# Antibody Fv variants against a bacterial DUF4258 domain-containing protein

Target, DUF4258 domain-containing protein: MSRPDRMISSEEIEAVIWNGEVIEDYPEDRRGNSCLIWGVGEGNRVLHVVCAPKVDYLAIITAYLPDPEAWSEDFKRRKP

Starting Fv, numbered sequentially along each chain: VH: QVQLQESGPGLVKPSETLSLTCTVSGFPVNRLSNHWVRQAPGKGLEWLGVINIFGMTPYNTPFTSRLTISVDTSKNQFSLKLSSVTAADTAVYYCARNGDAGLAHWGQGTLVTVSS VL: EIVLTQSPDFQSVTPKEKVTITCRASQSVTTYFHWYQQKPDQSPKLLIKHATTLVSGIPSRFSGSGSGTDFTLTINSLEAEDAATYYCQQIFRLPETFGQGTKLEIK

Here is the predicted structure of the unmutated complex.
């Protein structure tokens, strides 16, 4: 049984936040401005984390393993 | 094409503030995390702290009261200030930034000597 | 704070030998672990990222292995240009830390 939220640890999300690259910006998201961060998790897998900075904290909106059919080989640019 | 270059005074008097700037070219300073690392003469590498893409600045424990890392996006620079320096702060100071993983980009380093 | 302990501190080596450097973490860092090379008067250079992945442009005689607490850097058939100090780094938990370094010299 798949459990997508259990496949990505909080430690992996934190590492993406500290060491990752902002690859997209989402101004005027429903949660305010947010961005997509690219990073590397355990086992050299690529992770995408969407988060919104707030005054006193960082809101994690979602985290996922990017779809290779939707993204470039490095997972940093969307396919046409 | 990402290049980092440290600048700032090479000599600082004890009790004063050490101030360095790293100029980043080839990539926006606020799209990846930027780090300061130092190396005392003949010693190993010591991580000082980072400024992440959101401007958050965790510092290494011995430096939490003396260290400030900041960013200036208009100049594509990030900076270090270390207050109340002593001779123990004499070191080569490196700015560095993440690549895909690890610190893939380093400045050439600048020696800062703390001396009367 | 996670302490990284390298072994050995220093090694005098002959060209074409296989060289092994170890790094032991005081607690698990999973694979959030990197190796660097630093030649005299130069900035460190990233060799191996995430414990095992060779960085583009680094010669294939370098390899890394391990996860968790025990990590190894291997140089197969050492060359004279490999004389340098090697550092491990963990980025699993803040503060990030480096090992104390391993200096390789050519005999």
């Amino acid at each position: 049984m798949s459990r997508p939220d259990r496949m990505i640890s909080s430690e992996e999300i934190e590492a993406v936040i500290w060491n990752g690259e902002v690859i997209e910006d989402y101004p005027e998201d429903r949660r305010g401005n947010s961005c997509l961060i690219w990073g590397v998790g355990e086992g050299n897998r690529v992770l995408h984390v969407v988060c919104a900075p707030k005054v006193d904290y960082l809101a994690i909106i979602t985290a996922y393993l990017p779809d290779p059919e939707a993204w470039s080989e490095d997972f940093k640019r969307r396919k046409p | 094409q990402v290049q980092l270059q440290e600048s700032g005074p090479g000599l600082v008097k004890p009790s004063e503030t050490l101030s360095l700037t790293c100029t980043v070219s080839g990539f926006p300073v606020n799209r990846l995390s930027n780090h300061w690392v130092r190396q005392a003469p003949g010693k190993g590498l010591e991580w000082l702290g980072v400024i992440n893409i959101f401007g958050m600045t965790p510092y290494n424990t011995p430096f939490t009261s003396r260290l400030t890392i900041s960013v200036d996006t208009s100049k594509n620079q990030f900076s270090l200030k270390l207050s109340s320096v002593t001779a123990a702060d004499t070191a080569v100071y490196y700015c560095a930034r993440n690549g895909d993983a690890g610190l893939a980009h380093w400045g050439q380093g600048t020696l800062v000597t703390v001396s009367s | 704070e996670i302490v990284l302990t390298q072994s050995p501190d220093f090694q005098s080596v002959t060209p074409k030998e296989k060289v092994t450097i170890t790094c032991r973490a005081s607690q698990s860092v999973t694979t959030y672990f990197h190796w660097y090379q630093q030649k005299p008067d130069q900035s460190p250079k990233l060799l191996i990222k995430h414990a095992t992945t060779l960085v583009s442009g680094i010669p294939s005689r370098f390899s890394g292995s391990g996860s968790g607490t025990d990590f190894t850097l291997t140089i197969n058939s050492l060359e004279a240009e490999d004389a340098a100090t090697y550092y491990c780094q963990q980025i699993f938990r803040l503060p990030e830390t480096f090992g104390q370094g391993t200096k390789l010299e050519i005999k």

All structures and binding outcomes here are computed predictions, with no experimental measurements behind them.

## The hydrophobic patch around target Cys51

Relative to the starting design, VH p.Phe54Trp is predicted to bind worse. VH Phe54, in CDR-H2, lies against a hydrophobic patch formed by target Ile17, Cys35, Ile37, Cys51, Pro53 and Leu58. Tryptophan reaches the same residues, so the contacts alone do not explain the loss, although the larger indole may fit less comfortably. The starting design remains the running best.

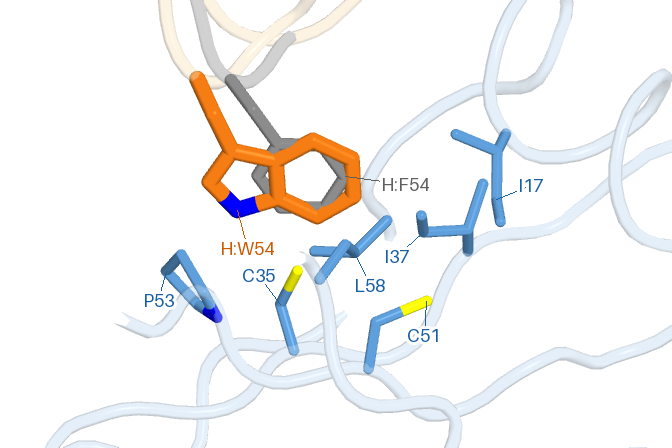
VH p.Phe54Trp, with the old side chain in gray, the new one in orange, and target Ile17, Cys35, Ile37, Cys51, Pro53 and Leu58 in blue. Throughout, dashed lines are the polar contacts of just the one model drawn; only those that persist from model to model count as bonds in the text.

The computed outcome of VH p.Phe54Met is a loss of binding. Methionine still meets target Cys51, Pro53 and Leu58 but gives up Ile17, Cys35 and Ile37. A slender, flexible side chain appears to cover this patch less well than a phenyl ring, and phenylalanine stays.

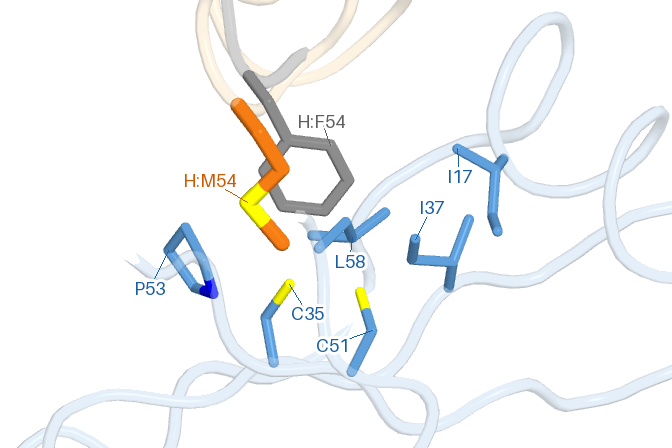
VH p.Phe54Met among target Ile17, Cys35, Ile37, Cys51, Pro53 and Leu58.

## Polar and charged contacts

For VL p.Thr53Ile, the predicted verdict is neutral. This CDR-L2 threonine hydrogen-bonds to target Asn44, whereas isoleucine, lacking a hydroxyl, simply rests against it. VL His50 also loses its packing with that asparagine. The new nonpolar contact may offset these losses, and the mutation is not carried forward.

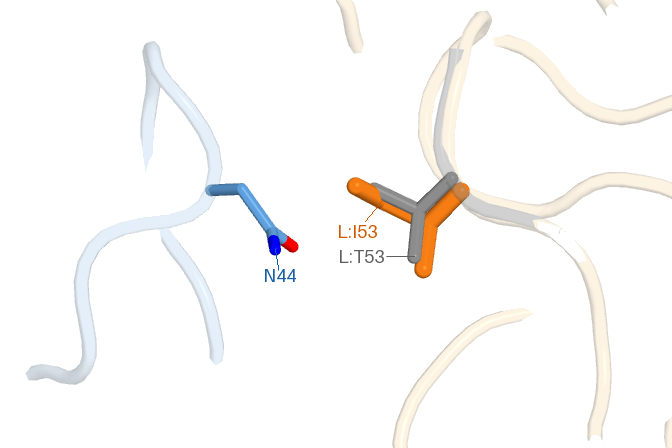
VL p.Thr53Ile beside target Asn44.

Compared with the running best, VH p.Asp100Lys is expected to bind worse. The CDR-H3 aspartate touches target Trp38 and forms a salt bridge with target Lys76, while lying near the like-charged target Glu21. Lysine keeps the tryptophan contact and ends the pairing of negative charges, but forfeits the salt bridge. That bridge seems to outweigh the repulsion, and aspartate is retained.

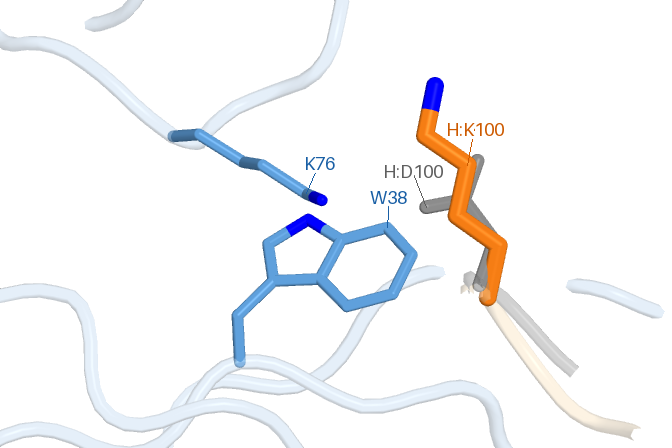
VH p.Asp100Lys with target Trp38 and Lys76.

VH p.Asn98Val produces no real change in predicted binding. The CDR-H3 asparagine hydrogen-bonds to the backbone and side chain of target Asn19, and valine preserves only the close packing. Polar groups must shed water to pair at an interface, which may leave these bonds with little net value. The running best is unchanged.

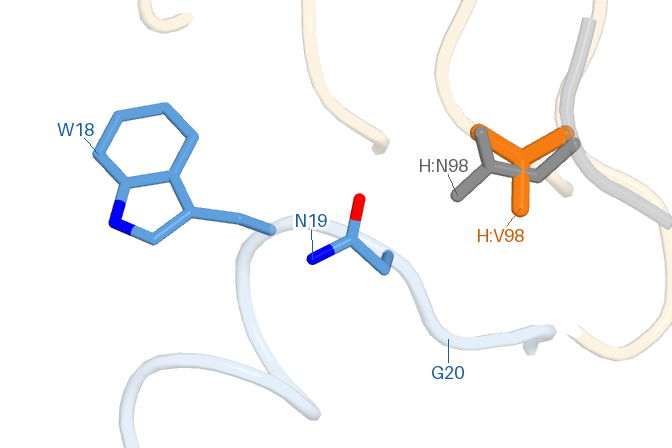
VH p.Asn98Val near target Trp18, Asn19 and Gly20.

The verdict on VH p.Arg31Gly is a large predicted loss. In CDR-H1, VH Arg31 lies against target Val22, shares a main-chain hydrogen bond with it, and forms a salt bridge with target Asp25. The mutant cannot be placed reliably on the target, so its contacts are unknown. Glycine removes the charged side chain and may also loosen the backbone pairing. Arginine stays.

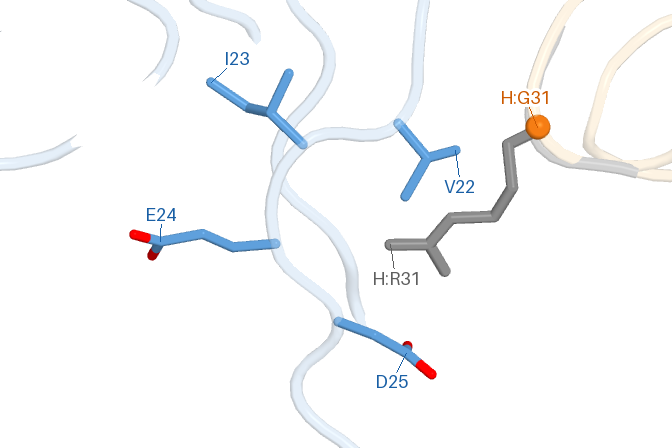
VH p.Arg31Gly alongside target Val22, Ile23, Glu24 and Asp25.

## The target helix and neighboring strands

Relative to the running best, VL p.Phe92Leu is modelled as binding about the same. Either side chain at this CDR-L3 position leans on target Glu11, which suggests that the contact does not need an aromatic ring. The mutation is not adopted.

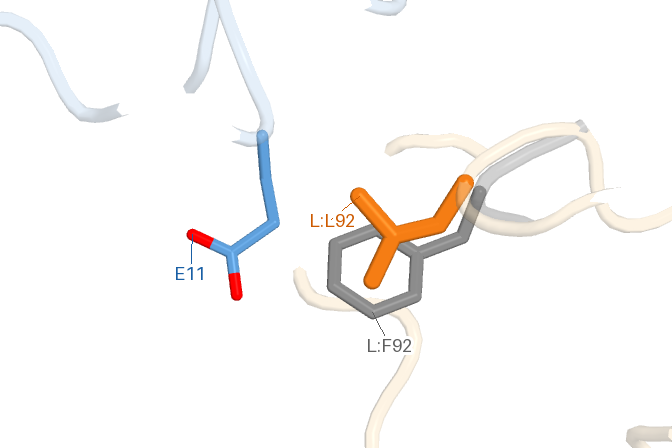
VL p.Phe92Leu next to target Glu11.

The predicted outcome of VH p.Phe54Lys is a large loss of binding. Phenylalanine covers the patch around target Ile37, Cys51 and Leu58, whereas the lysine mutant yields no trustworthy model of the complex. The cost of burying a charge on a nonpolar surface is a likely reason, and the mutant is set aside.

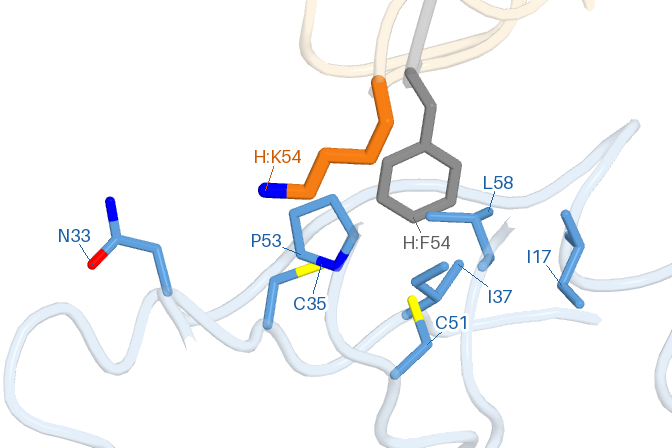
VH p.Phe54Lys with target Ile17, Asn33, Cys35, Ile37, Cys51, Pro53 and Leu58.

For VH p.Ile53Val, the computed verdict is a gain. The CDR-H2 isoleucine contacts target Val22 and Ile37. Valine, shorter by a methyl group, keeps only Val22, while the adjacent VH Asn52 gains a hydrogen bond to the backbone of target Ile17. The smaller side chain may let the loop settle more favorably. This mutant becomes the running best.

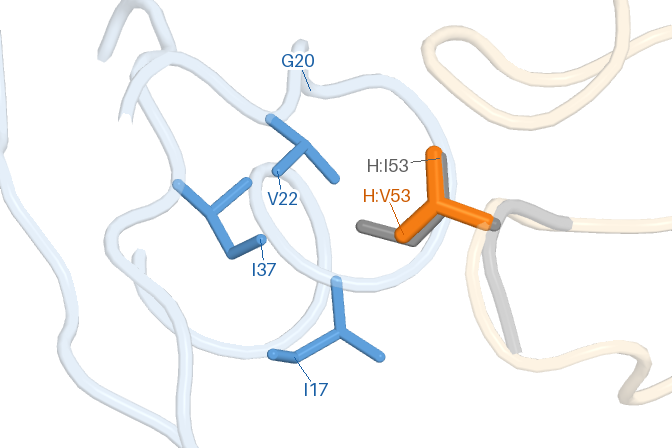
VH p.Ile53Val near target Ile17, Gly20, Val22 and Ile37.

Against the new running best, VH p.Asn52Gln is predicted to bind about the same. Glutamine preserves the hydrogen bond to the target Ile17 backbone and the contact with target Trp18. It also packs against Ile17, which VH Phe54 ceases to do, and VH Asn98 regains its bond to the target Asn19 backbone. Either amide appears to serve, and asparagine is kept.

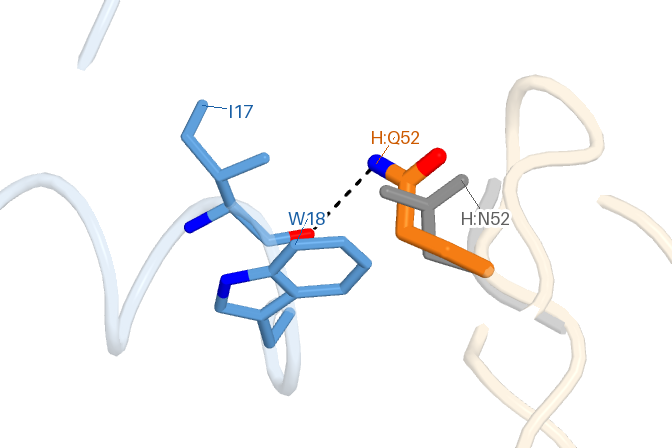
VH p.Asn52Gln beside target Ile17 and Trp18.

## The target Gly43 loop and the Trp18 to Glu21 segment

VL p.Thr31Ser brings no real change in computed binding. In the model of the running best, this CDR-L1 threonine only grazes target Glu42 and Gly43, and serine does likewise. The threonine methyl group seems to contribute little, and the mutation is not carried forward.

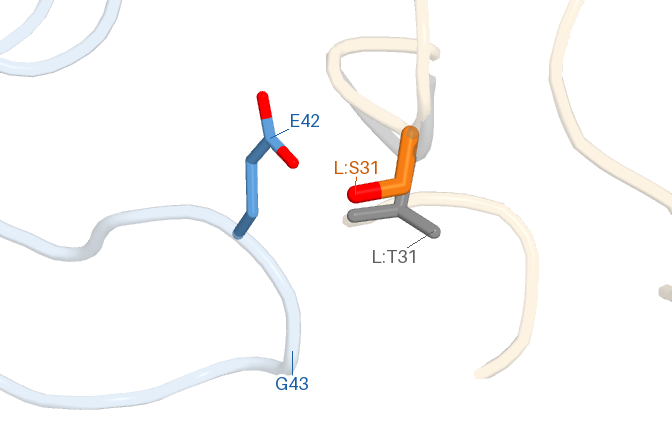
VL p.Thr31Ser near target Glu42 and Gly43.

The verdict on VL p.Leu94Tyr is a predicted loss. Both leucine and tyrosine at this CDR-L3 position contact target Trp18. In the mutant, VH Asn98 gains a hydrogen bond to the target Asn19 backbone, but VH Asn52 loses its bond to the target Ile17 backbone. The bulkier ring may shift how the Fv sits on the target helix. Leucine is retained.

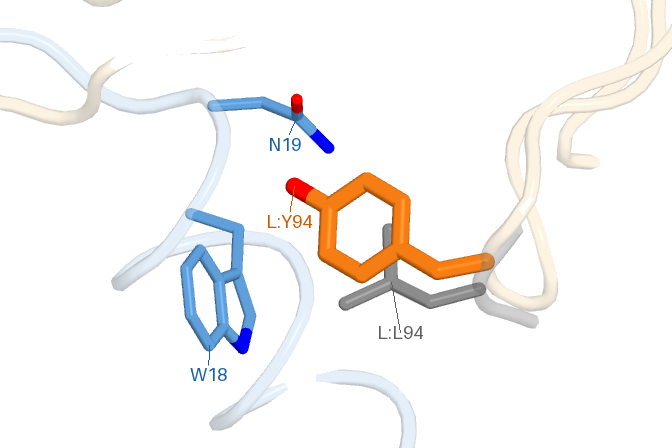
VL p.Leu94Tyr with target Trp18 and Asn19.

Relative to the running best, VH p.Leu32Asn is expected to bind better. Both the old and new CDR-H1 side chains lie against target Glu21, and in the mutant VH His35 and VL Glu96 gain hydrogen bonds to target Asn19. An amide is plausibly a better neighbor for a carboxylate than leucine is, and may help the nearby polar groups align. The mutation joins VH p.Ile53Val in the running best.

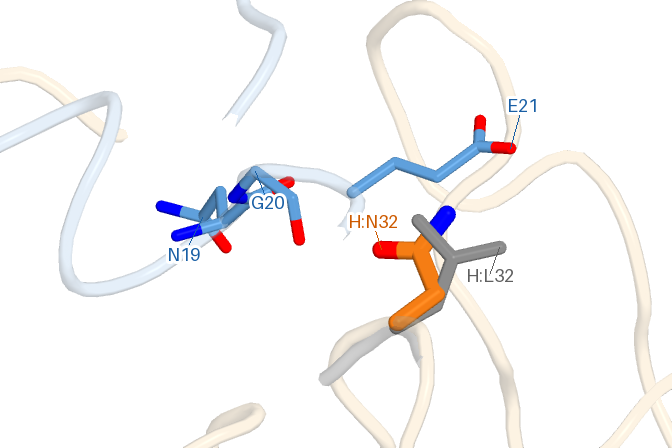
VH p.Leu32Asn beside target Asn19, Gly20 and Glu21.

## The hydrophobic patch and the interface periphery

The modelled outcome of VH p.Phe54Ser is a large loss of binding. In the running best, phenylalanine contacts target Cys35, Ile37, Cys51, Pro53 and Leu58, of which serine reaches only Pro53. VH Val53 picks up target Ile37 and VH Met56 picks up target Leu58, but these neighbors apparently cannot replace the missing ring. Phenylalanine stays.

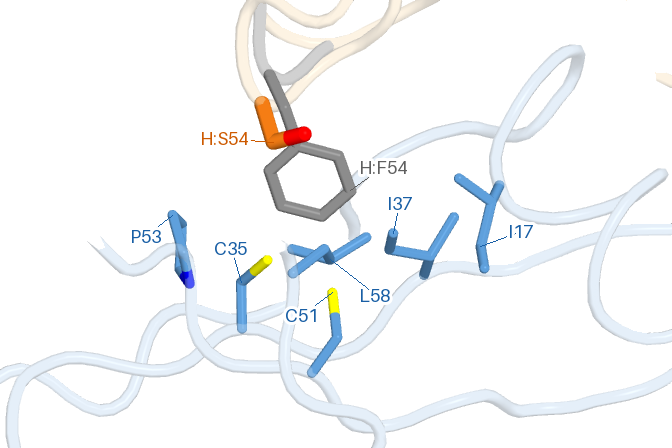
VH p.Phe54Ser among target Ile17, Cys35, Ile37, Cys51, Pro53 and Leu58.

For VL p.Phe92Arg, the predicted verdict is neutral. Phenylalanine rests against target Glu11, whereas arginine only brushes it and forms no salt bridge despite its opposite charge. Together with the leucine mutant, this suggests a tolerant position that adds little to the interface. The running best is unchanged.

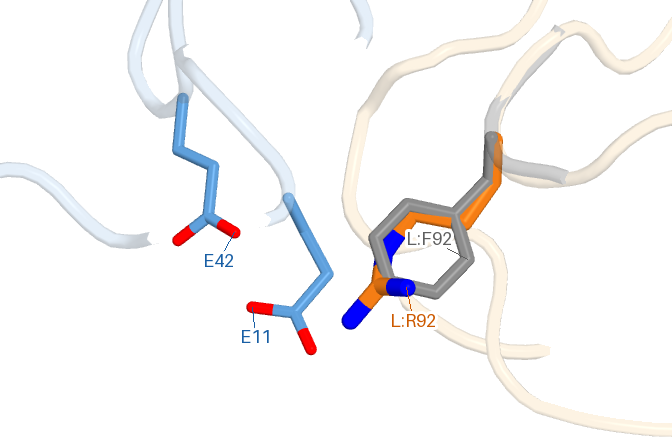
VL p.Phe92Arg with target Glu11 and Glu42.

Made again on the current running best, VL p.Thr31Ser is predicted to bind about the same. In this background the threonine hydrogen-bonds to the backbone of target Gly43. Serine keeps that bond, and VL Tyr32 gains a contact with target Glu42. The two hydroxyl-bearing residues again appear interchangeable, and threonine is kept.

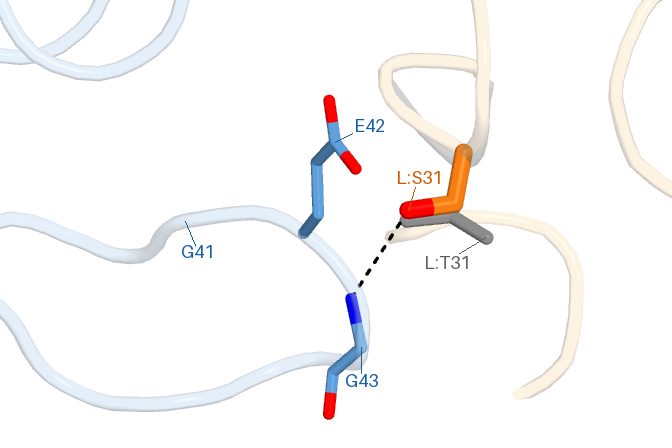
VL p.Thr31Ser alongside target Gly41, Glu42 and Gly43.

The outcome of VH p.Gly102Ala is a predicted gain in binding. Neither residue at this CDR-H3 position makes a persistent contact with the target. Elsewhere, VL His50 gains a backbone hydrogen bond to target Asn44, while packing is lost between VH Phe27 and target Glu21 and between VH Asn98 and target Asn19. These shifts do not clearly explain the gain, though alanine may act indirectly by stiffening the loop. The mutation is carried into the running best.

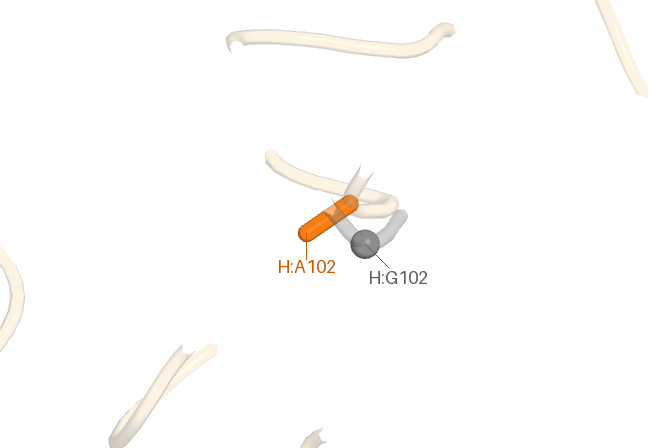
VH p.Gly102Ala, with no target residue near enough to be drawn.

The computed verdict on VL p.Arg93Ser is neutral. The CDR-L3 arginine forms a salt bridge with target Glu11, whereas serine has no lasting target contact. Hydrogen bonds from VH His35 to target Asn19 and from VL Tyr32 to the target Val40 backbone also disappear. The contacts do not show why these losses cost so little. The mutation is not adopted.

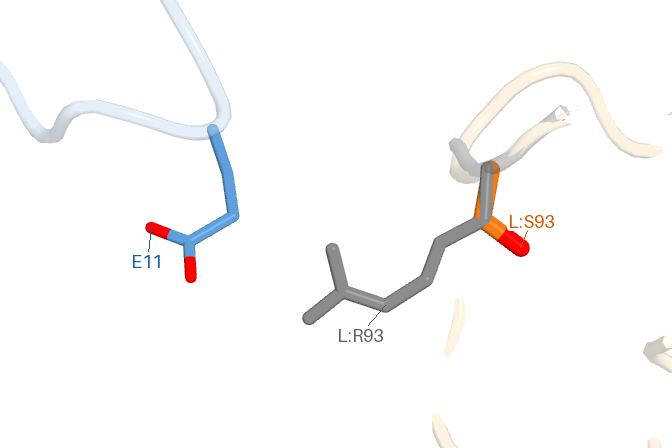
VL p.Arg93Ser next to target Glu11.

## The interface as a whole

The best design overall carries VH p.Leu32Asn, p.Ile53Val and p.Gly102Ala, with VL unchanged. It is predicted to bind far better than the starting design, and its interface is modelled with confidence.

Final Fv: VH: QVQLQESGPGLVKPSETLSLTCTVSGFPVNRNSNHWVRQAPGKGLEWLGVINVFGMTPYNTPFTSRLTISVDTSKNQFSLKLSSVTAADTAVYYCARNGDAALAHWGQGTLVTVSS VL: EIVLTQSPDFQSVTPKEKVTITCRASQSVTTYFHWYQQKPDQSPKLLIKHATTLVSGIPSRFSGSGSGTDFTLTINSLEAEDAATYYCQQIFRLPETFGQGTKLEIK

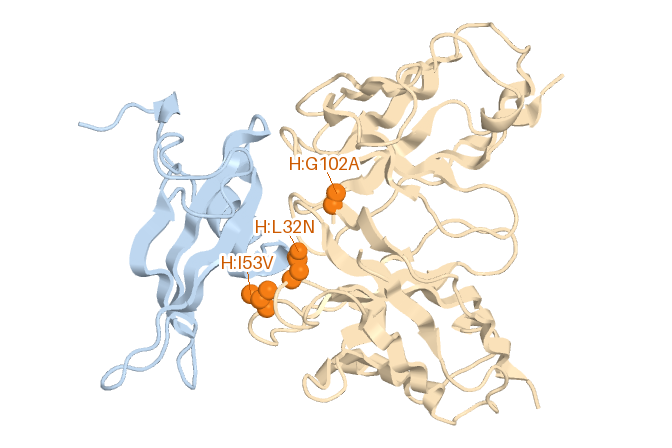
The final complex, with the target in pale blue, the Fv in pale orange, and side chains that differ from the start as orange spheres.

The predictions favor a binder anchored by VH Phe54 and VH Arg31. The hydrophobic patch around target Cys51 prefers phenylalanine to every alternative tried: tryptophan and methionine are worse, and lysine and serine far worse. VH Arg31 pairs with the target strand at Val22 and Asp25, and glycine is a very poor substitute. VH Asp100, facing target Lys76, is favored over lysine.

Around these anchors, the predictions favor modest side chains: valine at VH 53 against target Val22, polar asparagine at VH 32 beside target Glu21, and alanine over glycine at VH 102, away from direct contact. Leucine suits VL 94 better than tyrosine next to target Trp18, and either amide serves at VH 52. The substitutions tried at VH 98 and at VL 31, 53, 92 and 93 make little predicted difference, even where a hydrogen bond or salt bridge is lost. On this evidence, the changes to avoid are replacing the phenyl ring at VH 54, removing the side chain at VH 31, reversing the charge at VH 100, and adding bulk at VL 94.